# Substitutions in a nanobody against a Lactobacillaceae GNAT family N-acetyltransferase

Target acetyltransferase (possibly one domain of the protein): MEIKSSNSLESSVYKDALALRKEVFIMEQGVSLELEVAGEKGPLYFTGYLDELPVATARAFEEEPGVWHIQRVAVKKEHRGQGLASELLNGIEVSARDHKINTLTLGAQDQAQAFYKKLGYQVVGEGFMEAGIAHHRMDKSLLS

Starting nanobody (VHH): EVQLVESGGGLVQAGGSLRLSCVASGITIRYKTMAWYRQPPGNERDWVATISPGYTRYADSVKGRFTVSRDNAKNTLYLQMNSLEPEDTATYYCWDPQNMIWGQGTLVTVSS

Predicted starting complex, target first:
């Protein structure tokens, strides 16, 4: 999978990411359009491609010095179960190191913790509810 | 239009307390990461505190003295500042790191 990134809302990377997010979060999960597209400026967008077909996306923003927060991890329905989310997250980790980021963080649904733990993330902080689903913050240190 | 408006700054004696407020409009802060920064006179902006769902973190210089919190019903972020020192003198800013939006700032002056 080829992973491209951009912080430009005019880029094909962003437009492809937005299209995937609309499929996954709006059409499958029922998130409102206004909530899904609130706050689009700022993040670095990542889109993964198979033969120029966009199949996976995420975004990251620096929430505090040296810490990237990853959001909106989505894989196209028909391409799930092929390790593409893991490959995308590993690509984001490479980009984070190039940007001198020391920690990756995300809000994980509790049922997805095993997936993130295999990638080296650990649960931190207290549990919280979002959209009726239990979550915890999970961090990965990029310092050995 | 997203706006962050800080208030509650002023002149306070060393050892005193202040509570800063940041009212957000155009976004809902309930599930967001929000932060406080400060800019001492003649210096760069320094990170003070971060709040996310289930998570708070503080700069070492303010740990144990400052508390970040939010009131989701009022869409308002707070910074409770206790045991204030002259070194805490700064303009304090509310920050939305995802949208890269700063508030206008509120000045805190701590006199000895």
């Amino acid at each position: 999978m080829e992973i491209k990134s951009s912080n430009s809302l005019e880029s094909s990377v962003y437009k492809d990411a937005l299209a995937l997010r609309k499929e996954v979060f709006i059409m499958e999960q029922g998130v409102s359009l206004e909530l899904e597209v609130a706050g689009e400026k700022g993040p670095l967008y990542f889109t993964g491609y198979l033969d120029e077909l966009p199949v996976a996306t995420a975004r990251a923003f620096e929430e505090e010095p040296g810490v990237w927060h990853i959001q909106r991890v989505a894989v196209k329905k028909e391409h799930r179960g092929q390790g593409l989310a893991s490959e995308l997250l590993n690509g984001i980790e490479v980009s984070a190191r190039d940007h001198k980021i020391n920690t990756l963080t995300l809000g994980a649904q509790d049922q997805a913790q095993a997936f993130y733990k295999k990638l080296g993330y650990q649960v931190v902080g207290e549990g919280f509810m979002e959209a009726g689903i239990a979550h915890h913050r999970m961090d990965k240190s990029l310092l050995s | 239009e997203v706006q962050l408006v800080e208030s509650g700054g002023g002149l306070v004696q060393a050892g005193g307390s202040l509570r800063l407020s940041c009212v957000a409009s155009g976004i809902t802060i309930r599930y967001k990461t929000m932060a406080w920064y400060r800019q001492p006179p003649g210096n760069e902006r320094d990170w003070v505190a971060t709040i996310s769902p289930g998570y708070t973190r503080y700069a070492d210089s303010v740990k144990g003295r400052f508390t970040v919190s939010r009131d989701n019903a009022k869409n308002t972020l707070y910074l409770q500042m206790n045991s204030l020192e002259p070194e805490d003198t700064a303009t304090y800013y509310c920050w939305d790191p995802q949208n890269m939006i700063w508030g206008q700032g509120t000045l805190v002056t701590v006199s000895s």

The target site spanned strands carrying Phe61, Glu63, Glu64, Phe128 and Arg137, plus loops at Ala38–Pro43 and Val124–Glu126. Numbering is sequential along each chain, with no antibody scheme. All structures and effects on binding were predicted computationally, not measured. Each design was built on the running best and compared with it.

## p.Gly54Ile

Gly54 in CDR2 shared a backbone hydrogen bond with target Glu126. With isoleucine there, computed binding fell sharply. The nanobody could not be placed reliably, perhaps because a branched side chain did not fit.

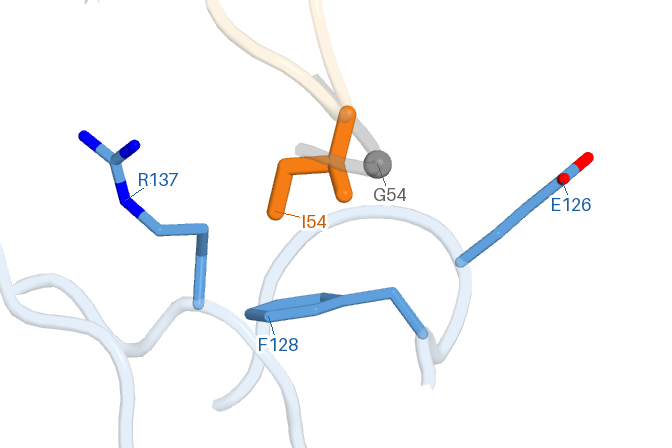
p.Gly54Ile near target Glu126, Phe128 and Arg137, with the old residue gray, the new one orange and the target's blue. In every panel, a dashed line is a polar contact in that particular model; only those that persist from model to model count as bonds in the text.

## p.Met100Gly

Met100 in CDR3 rested against target Gly42. The design was predicted to bind more weakly. Glycine kept no consistent contact, suggesting that a side chain reaching this loop was useful.

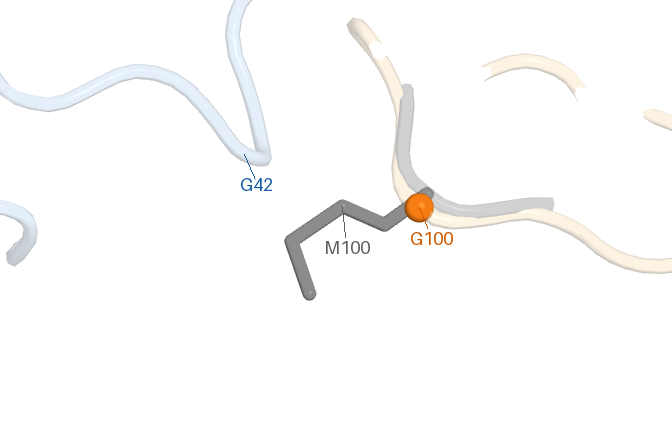
p.Met100Gly beside target Gly42.

## p.Pro53Arg

CDR2's Pro53 lay against target Phe128. Computed binding went down. Arginine kept that contact, hydrogen-bonded to the target's Met129 backbone and formed a salt bridge with its Glu130. However, binder Tyr31 lost Glu130, and proline's rigidity may also have been missed.

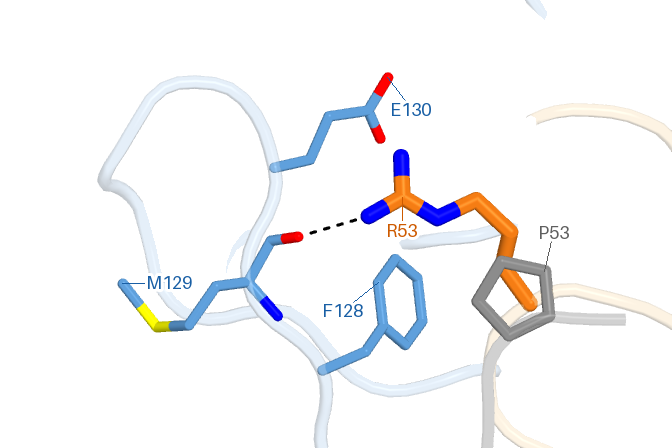
p.Pro53Arg with target Phe128, Met129 and Glu130.

## p.Thr50Lys

Thr50 in CDR2 hydrogen-bonded to target Glu64. Lysine weakened predicted binding, despite salt bridges to target Glu63 and Glu64. Binder Thr33 came away from target Phe61, so accommodating the long chain may have disturbed nearby packing.

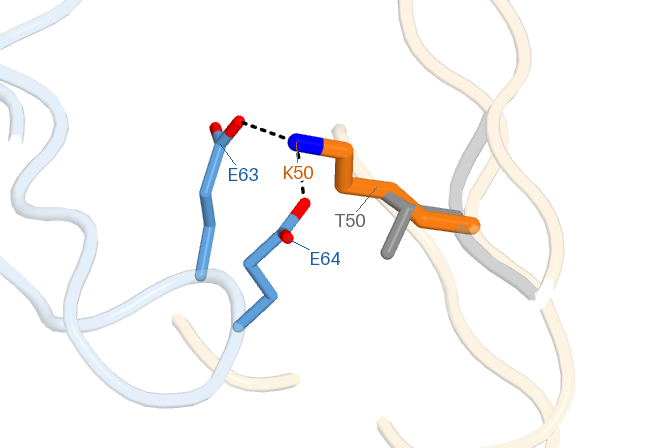
p.Thr50Lys with target Glu63 and Glu64.

## p.Tyr31Leu

Tyr31 in CDR1 leaned on target Glu130. This design was predicted to bind more tightly and became the running best. Leucine touched the same residue, so the contacts did not explain the gain.

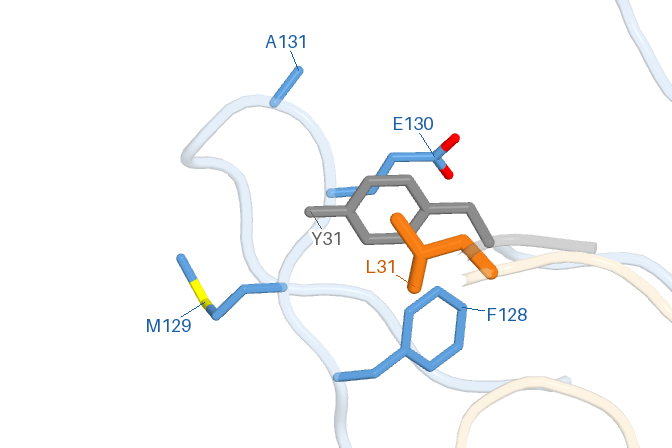
p.Tyr31Leu beside target Phe128 through Ala131.

## p.Thr50Ile and p.Ser52Arg

In CDR2, Thr50 hydrogen-bonded to target Glu64, and Ser52 to target Arg137. Computed binding dropped. Both new side chains reached target Glu63 and Glu64, but the nanobody shifted and lost CDR1 contacts. Repulsion between Arg52 and target Arg137 may have contributed, though neither substitution was tested alone.

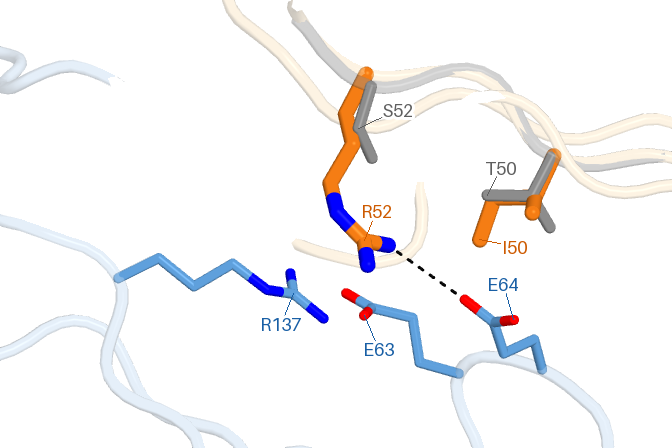
p.Thr50Ile and p.Ser52Arg near target Glu63, Glu64 and Arg137, with the old binder superimposed on the new pose.

## p.Gly54Lys and p.Gln98Leu

Binder Gly54 bonded to the target's Glu126 backbone, while CDR3's Gln98 touched target Phe61 and hydrogen-bonded to Gln71 and the Gly39 backbone. The pair was predicted to bind far more weakly, and no dependable arrangement emerged. Crowding at 54 or lost hydrogen bonds at 98 could have been responsible.

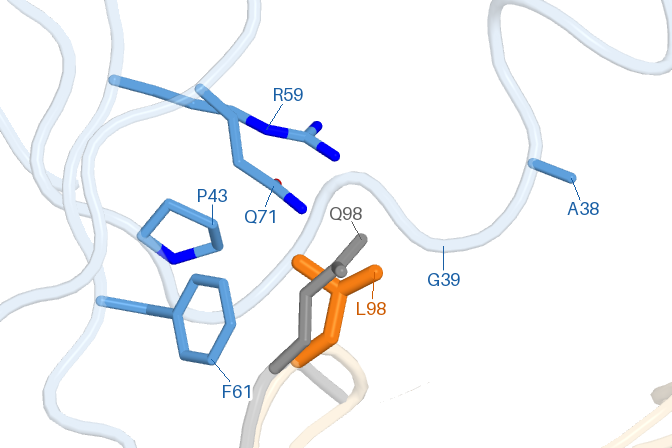
p.Gln98Leu near target Gly39, Phe61 and Gln71.

## p.Tyr55Arg

CDR2's Tyr55 contacted target Val124 and Arg137. Computed binding was essentially unchanged, and the running best kept tyrosine. Arginine formed salt bridges with target Glu63 and Asp139 and a hydrogen bond with Thr105, gains possibly offset by the positive charge of target Arg137 alongside.

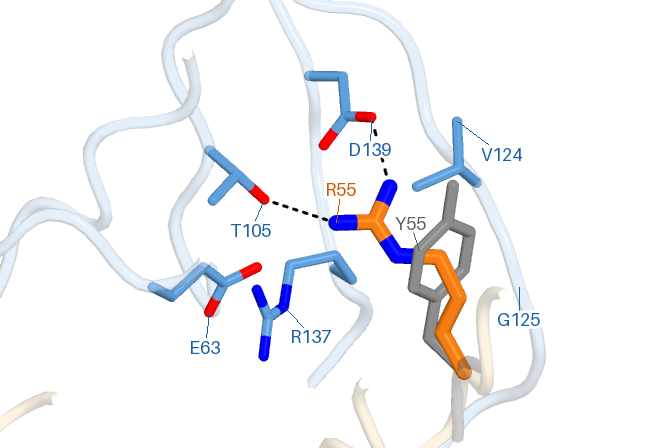
p.Tyr55Arg among target Glu63, Thr105, Arg137 and Asp139.

## p.Tyr55Arg and p.Gln98Glu

Binder Tyr55 lay against target Val124 and Arg137, and binder Gln98 met Gly39, Phe61 and Gln71. Computed binding went up, and both substitutions were carried forward.

Arg55 again paired with target Glu63 and Asp139. Glu98 gained a salt bridge to target Arg59 and backbone hydrogen bonds to Lys41 and Gly42, while binder Thr50 and Ser52 formed hydrogen bonds with target Glu63. Since p.Tyr55Arg alone was neutral, Glu98 probably made the difference, by itself or in concert with Arg55.

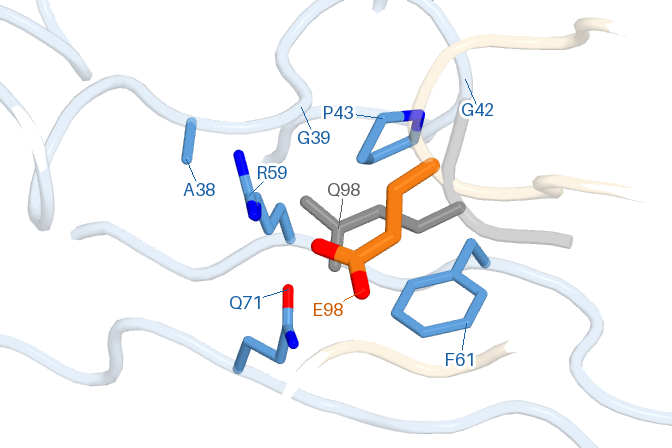
p.Gln98Glu with target Gly39, Gly42, Arg59 and Phe61.

## p.Pro97Tyr

Pro97 in CDR3 sat against target Phe61. Tyrosine made predicted binding much weaker and left the nanobody's placement uncertain. The large ring may have clashed, or the loop may have needed proline's constrained backbone.

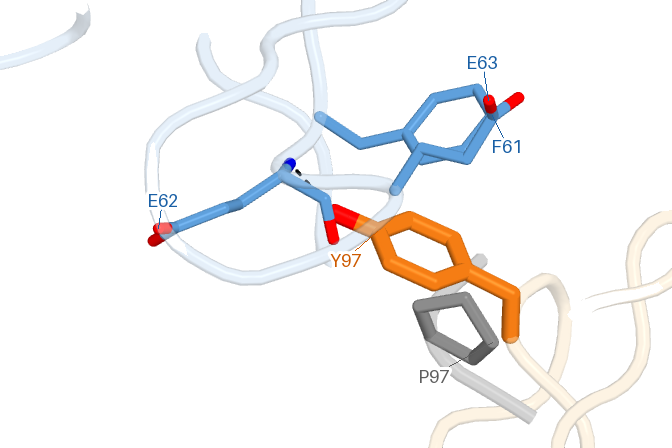
p.Pro97Tyr near target Phe61, Glu62 and Glu63.

## p.Leu31Asn and p.Met100Leu

Binder Leu31 now only grazed target Met129 and Glu130, while Met100 contacted target Lys41 and Gly42. Computed binding fell steeply. The nanobody docked differently, with Asn31 hydrogen-bonding to target Glu126 and Gly127, and Leu100 touching target Gly39, Pro43 and Phe61. Either substitution could have driven the rearrangement.

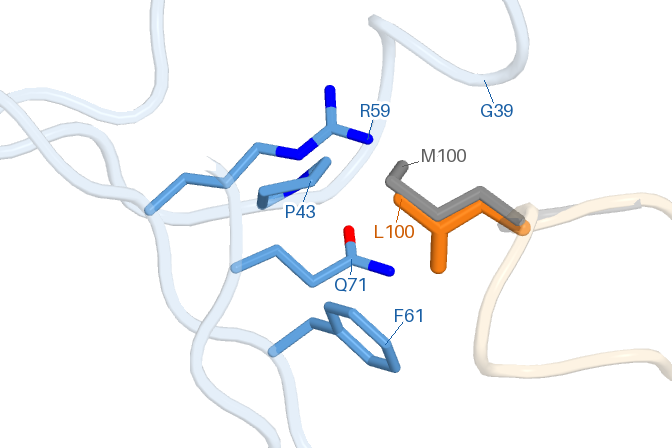
p.Met100Leu near target Gly39, Pro43 and Phe61, with the old binder overlaid on the new pose.

## p.Thr50Gly and p.Arg57His

In CDR2, Thr50 bonded to the target's Glu63 backbone, and Arg57 formed a salt bridge with target Glu64. The design was predicted to bind more weakly. Gly50 made no lasting contact, and His57 held Glu64 by a hydrogen bond without the charge pairing. Either loss might have mattered.

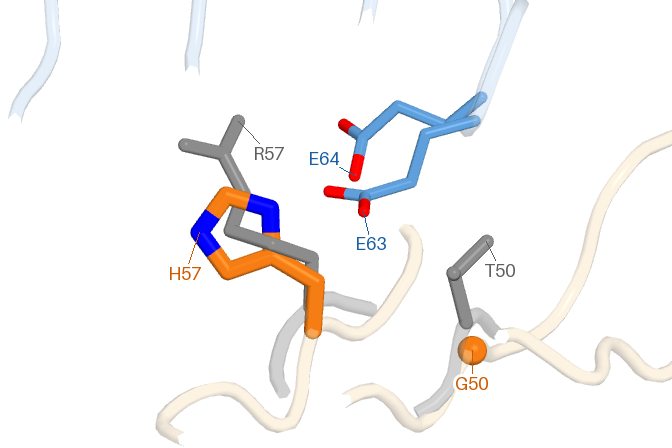
p.Thr50Gly and p.Arg57His with target Glu63 and Glu64.

## p.Ser52Gln

Binder Ser52 hydrogen-bonded to both Glu63 and Arg137 of the target. Computed binding went far down. Glutamine only brushed those residues, the nanobody shifted, and its Thr50 lost hold of Glu63. As with arginine earlier, the side chain was probably too long for the gap.

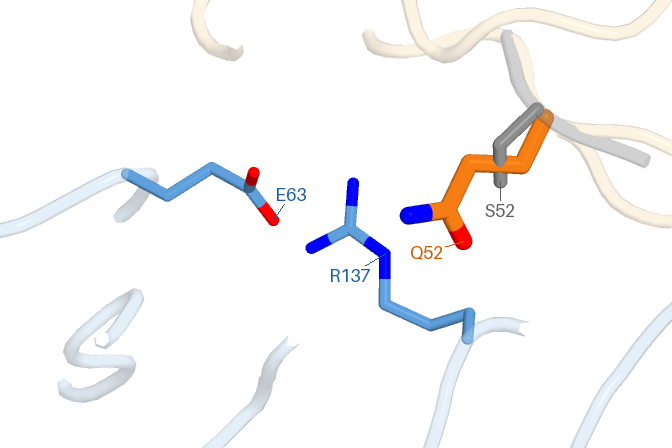
p.Ser52Gln near target Glu63 and Arg137, with the old binder superimposed on the new pose.

## p.Gly54Val

Binder Gly54 lightly touched target Val124, Glu126, Phe128 and Arg137. The valine design was predicted to bind much more weakly. Val54 pressed against target Arg137, while binder Thr33 and Thr50 lost target Phe61 and Glu63, respectively. Even modest bulk here seemed to lever other contacts apart.

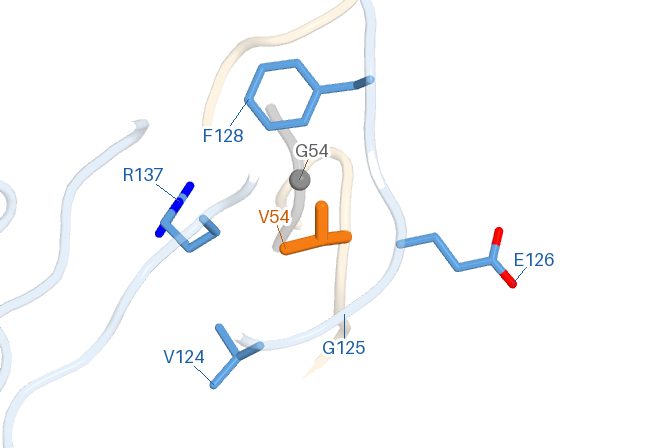
p.Gly54Val among target Val124, Glu126, Phe128 and Arg137.

## p.Thr50Asn

Binder Thr50 nestled against target Glu63 and bonded to its backbone. Asparagine lowered computed binding. It kept that bond and added one to target Glu64, but the packing disappeared, as did binder Ser52's bond to Glu63. Threonine's compact, polar shape apparently fitted better.

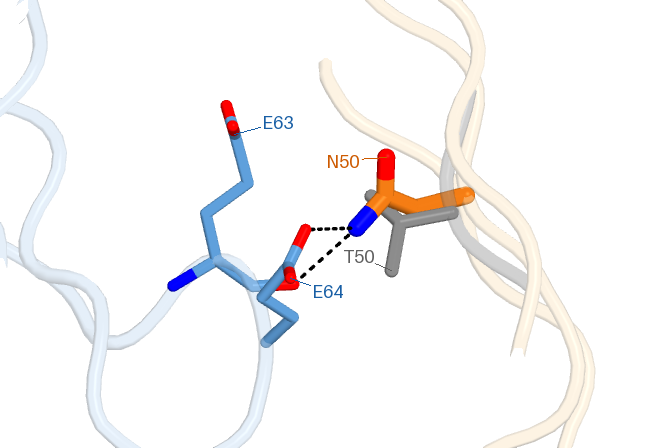
p.Thr50Asn beside target Glu63 and Glu64.

## p.Met100Glu

Binder Met100 lay along target Lys41 and Gly42. The design was predicted to bind more tightly and became the running best. Glutamate preserved both contacts and added a salt bridge to Lys41, the likely source of the gain. Elsewhere, binder Glu98 gained a backbone bond to target Glu40, Arg55 reached target Glu64, and Leu31 returned to target Glu130.

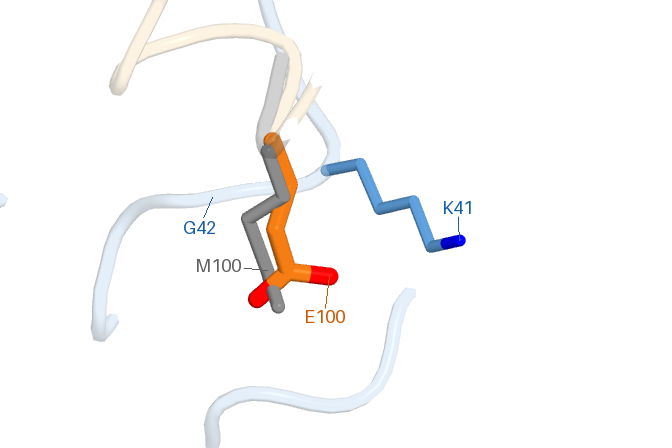
p.Met100Glu with target Lys41 and Gly42.

## p.Gly54Tyr and p.Arg55Trp

Binder Gly54 skimmed the target around Glu126, while Arg55 paired with target Glu63, Glu64 and Asp139. Computed binding dropped greatly. Both rings contacted target Phe128, and Trp55 also met His69 and Arg137, but the salt bridges vanished. Bulk at 54 and lost charge at 55 were both plausible causes.

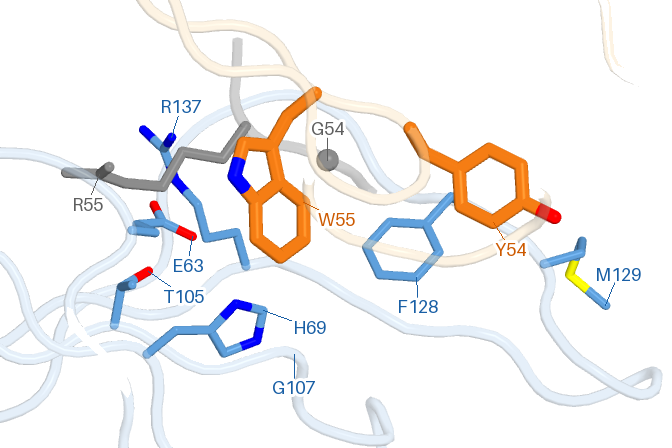
p.Gly54Tyr and p.Arg55Trp near target Glu63, His69, Phe128 and Arg137.

## What this target wants from a binder

The best design combined p.Tyr31Leu, p.Tyr55Arg, p.Gln98Glu and p.Met100Glu. It was predicted to bind far more tightly than the start, with a confidently modelled interface.

Its sequence: EVQLVESGGGLVQAGGSLRLSCVASGITIRLKTMAWYRQPPGNERDWVATISPGRTRYADSVKGRFTVSRDNAKNTLYLQMNSLEPEDTATYYCWDPENEIWGQGTLVTVSS

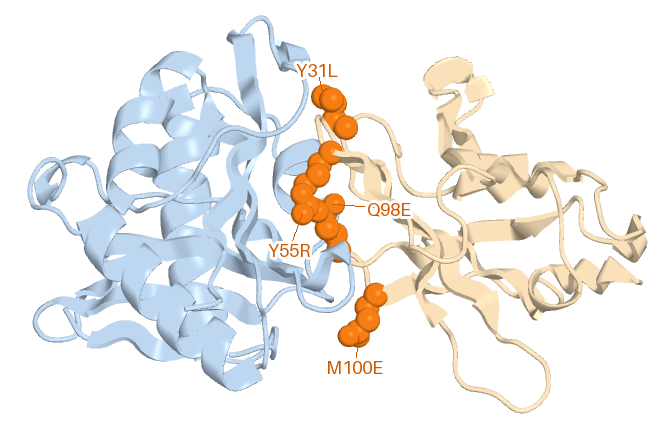
The final complex, with the target pale blue, the nanobody pale orange and its substituted side chains as orange spheres.

In CDR3, the predictions favored glutamates at 98 and 100, facing target Arg59 and Lys41, with Pro97 against target Phe61. In CDR2, they favored small hydroxyl side chains at 50 and 52 beside target Glu63, Pro53 on target Phe128, and glycine at 54. Binder arginines at 55 and 57 complemented the target's acidic patch, although Arg55 alone brought no gain. In CDR1, leucine was preferred to tyrosine at 31.

The predictions argued against enlarging binder positions 52, 54 or 97, replacing Thr50, or removing the side chain at 100. Every design that replaced Gly54 fared far worse. New salt bridges were not enough by themselves: at binder positions 50, 52 and 53, they came with lost contacts nearby and weaker computed binding.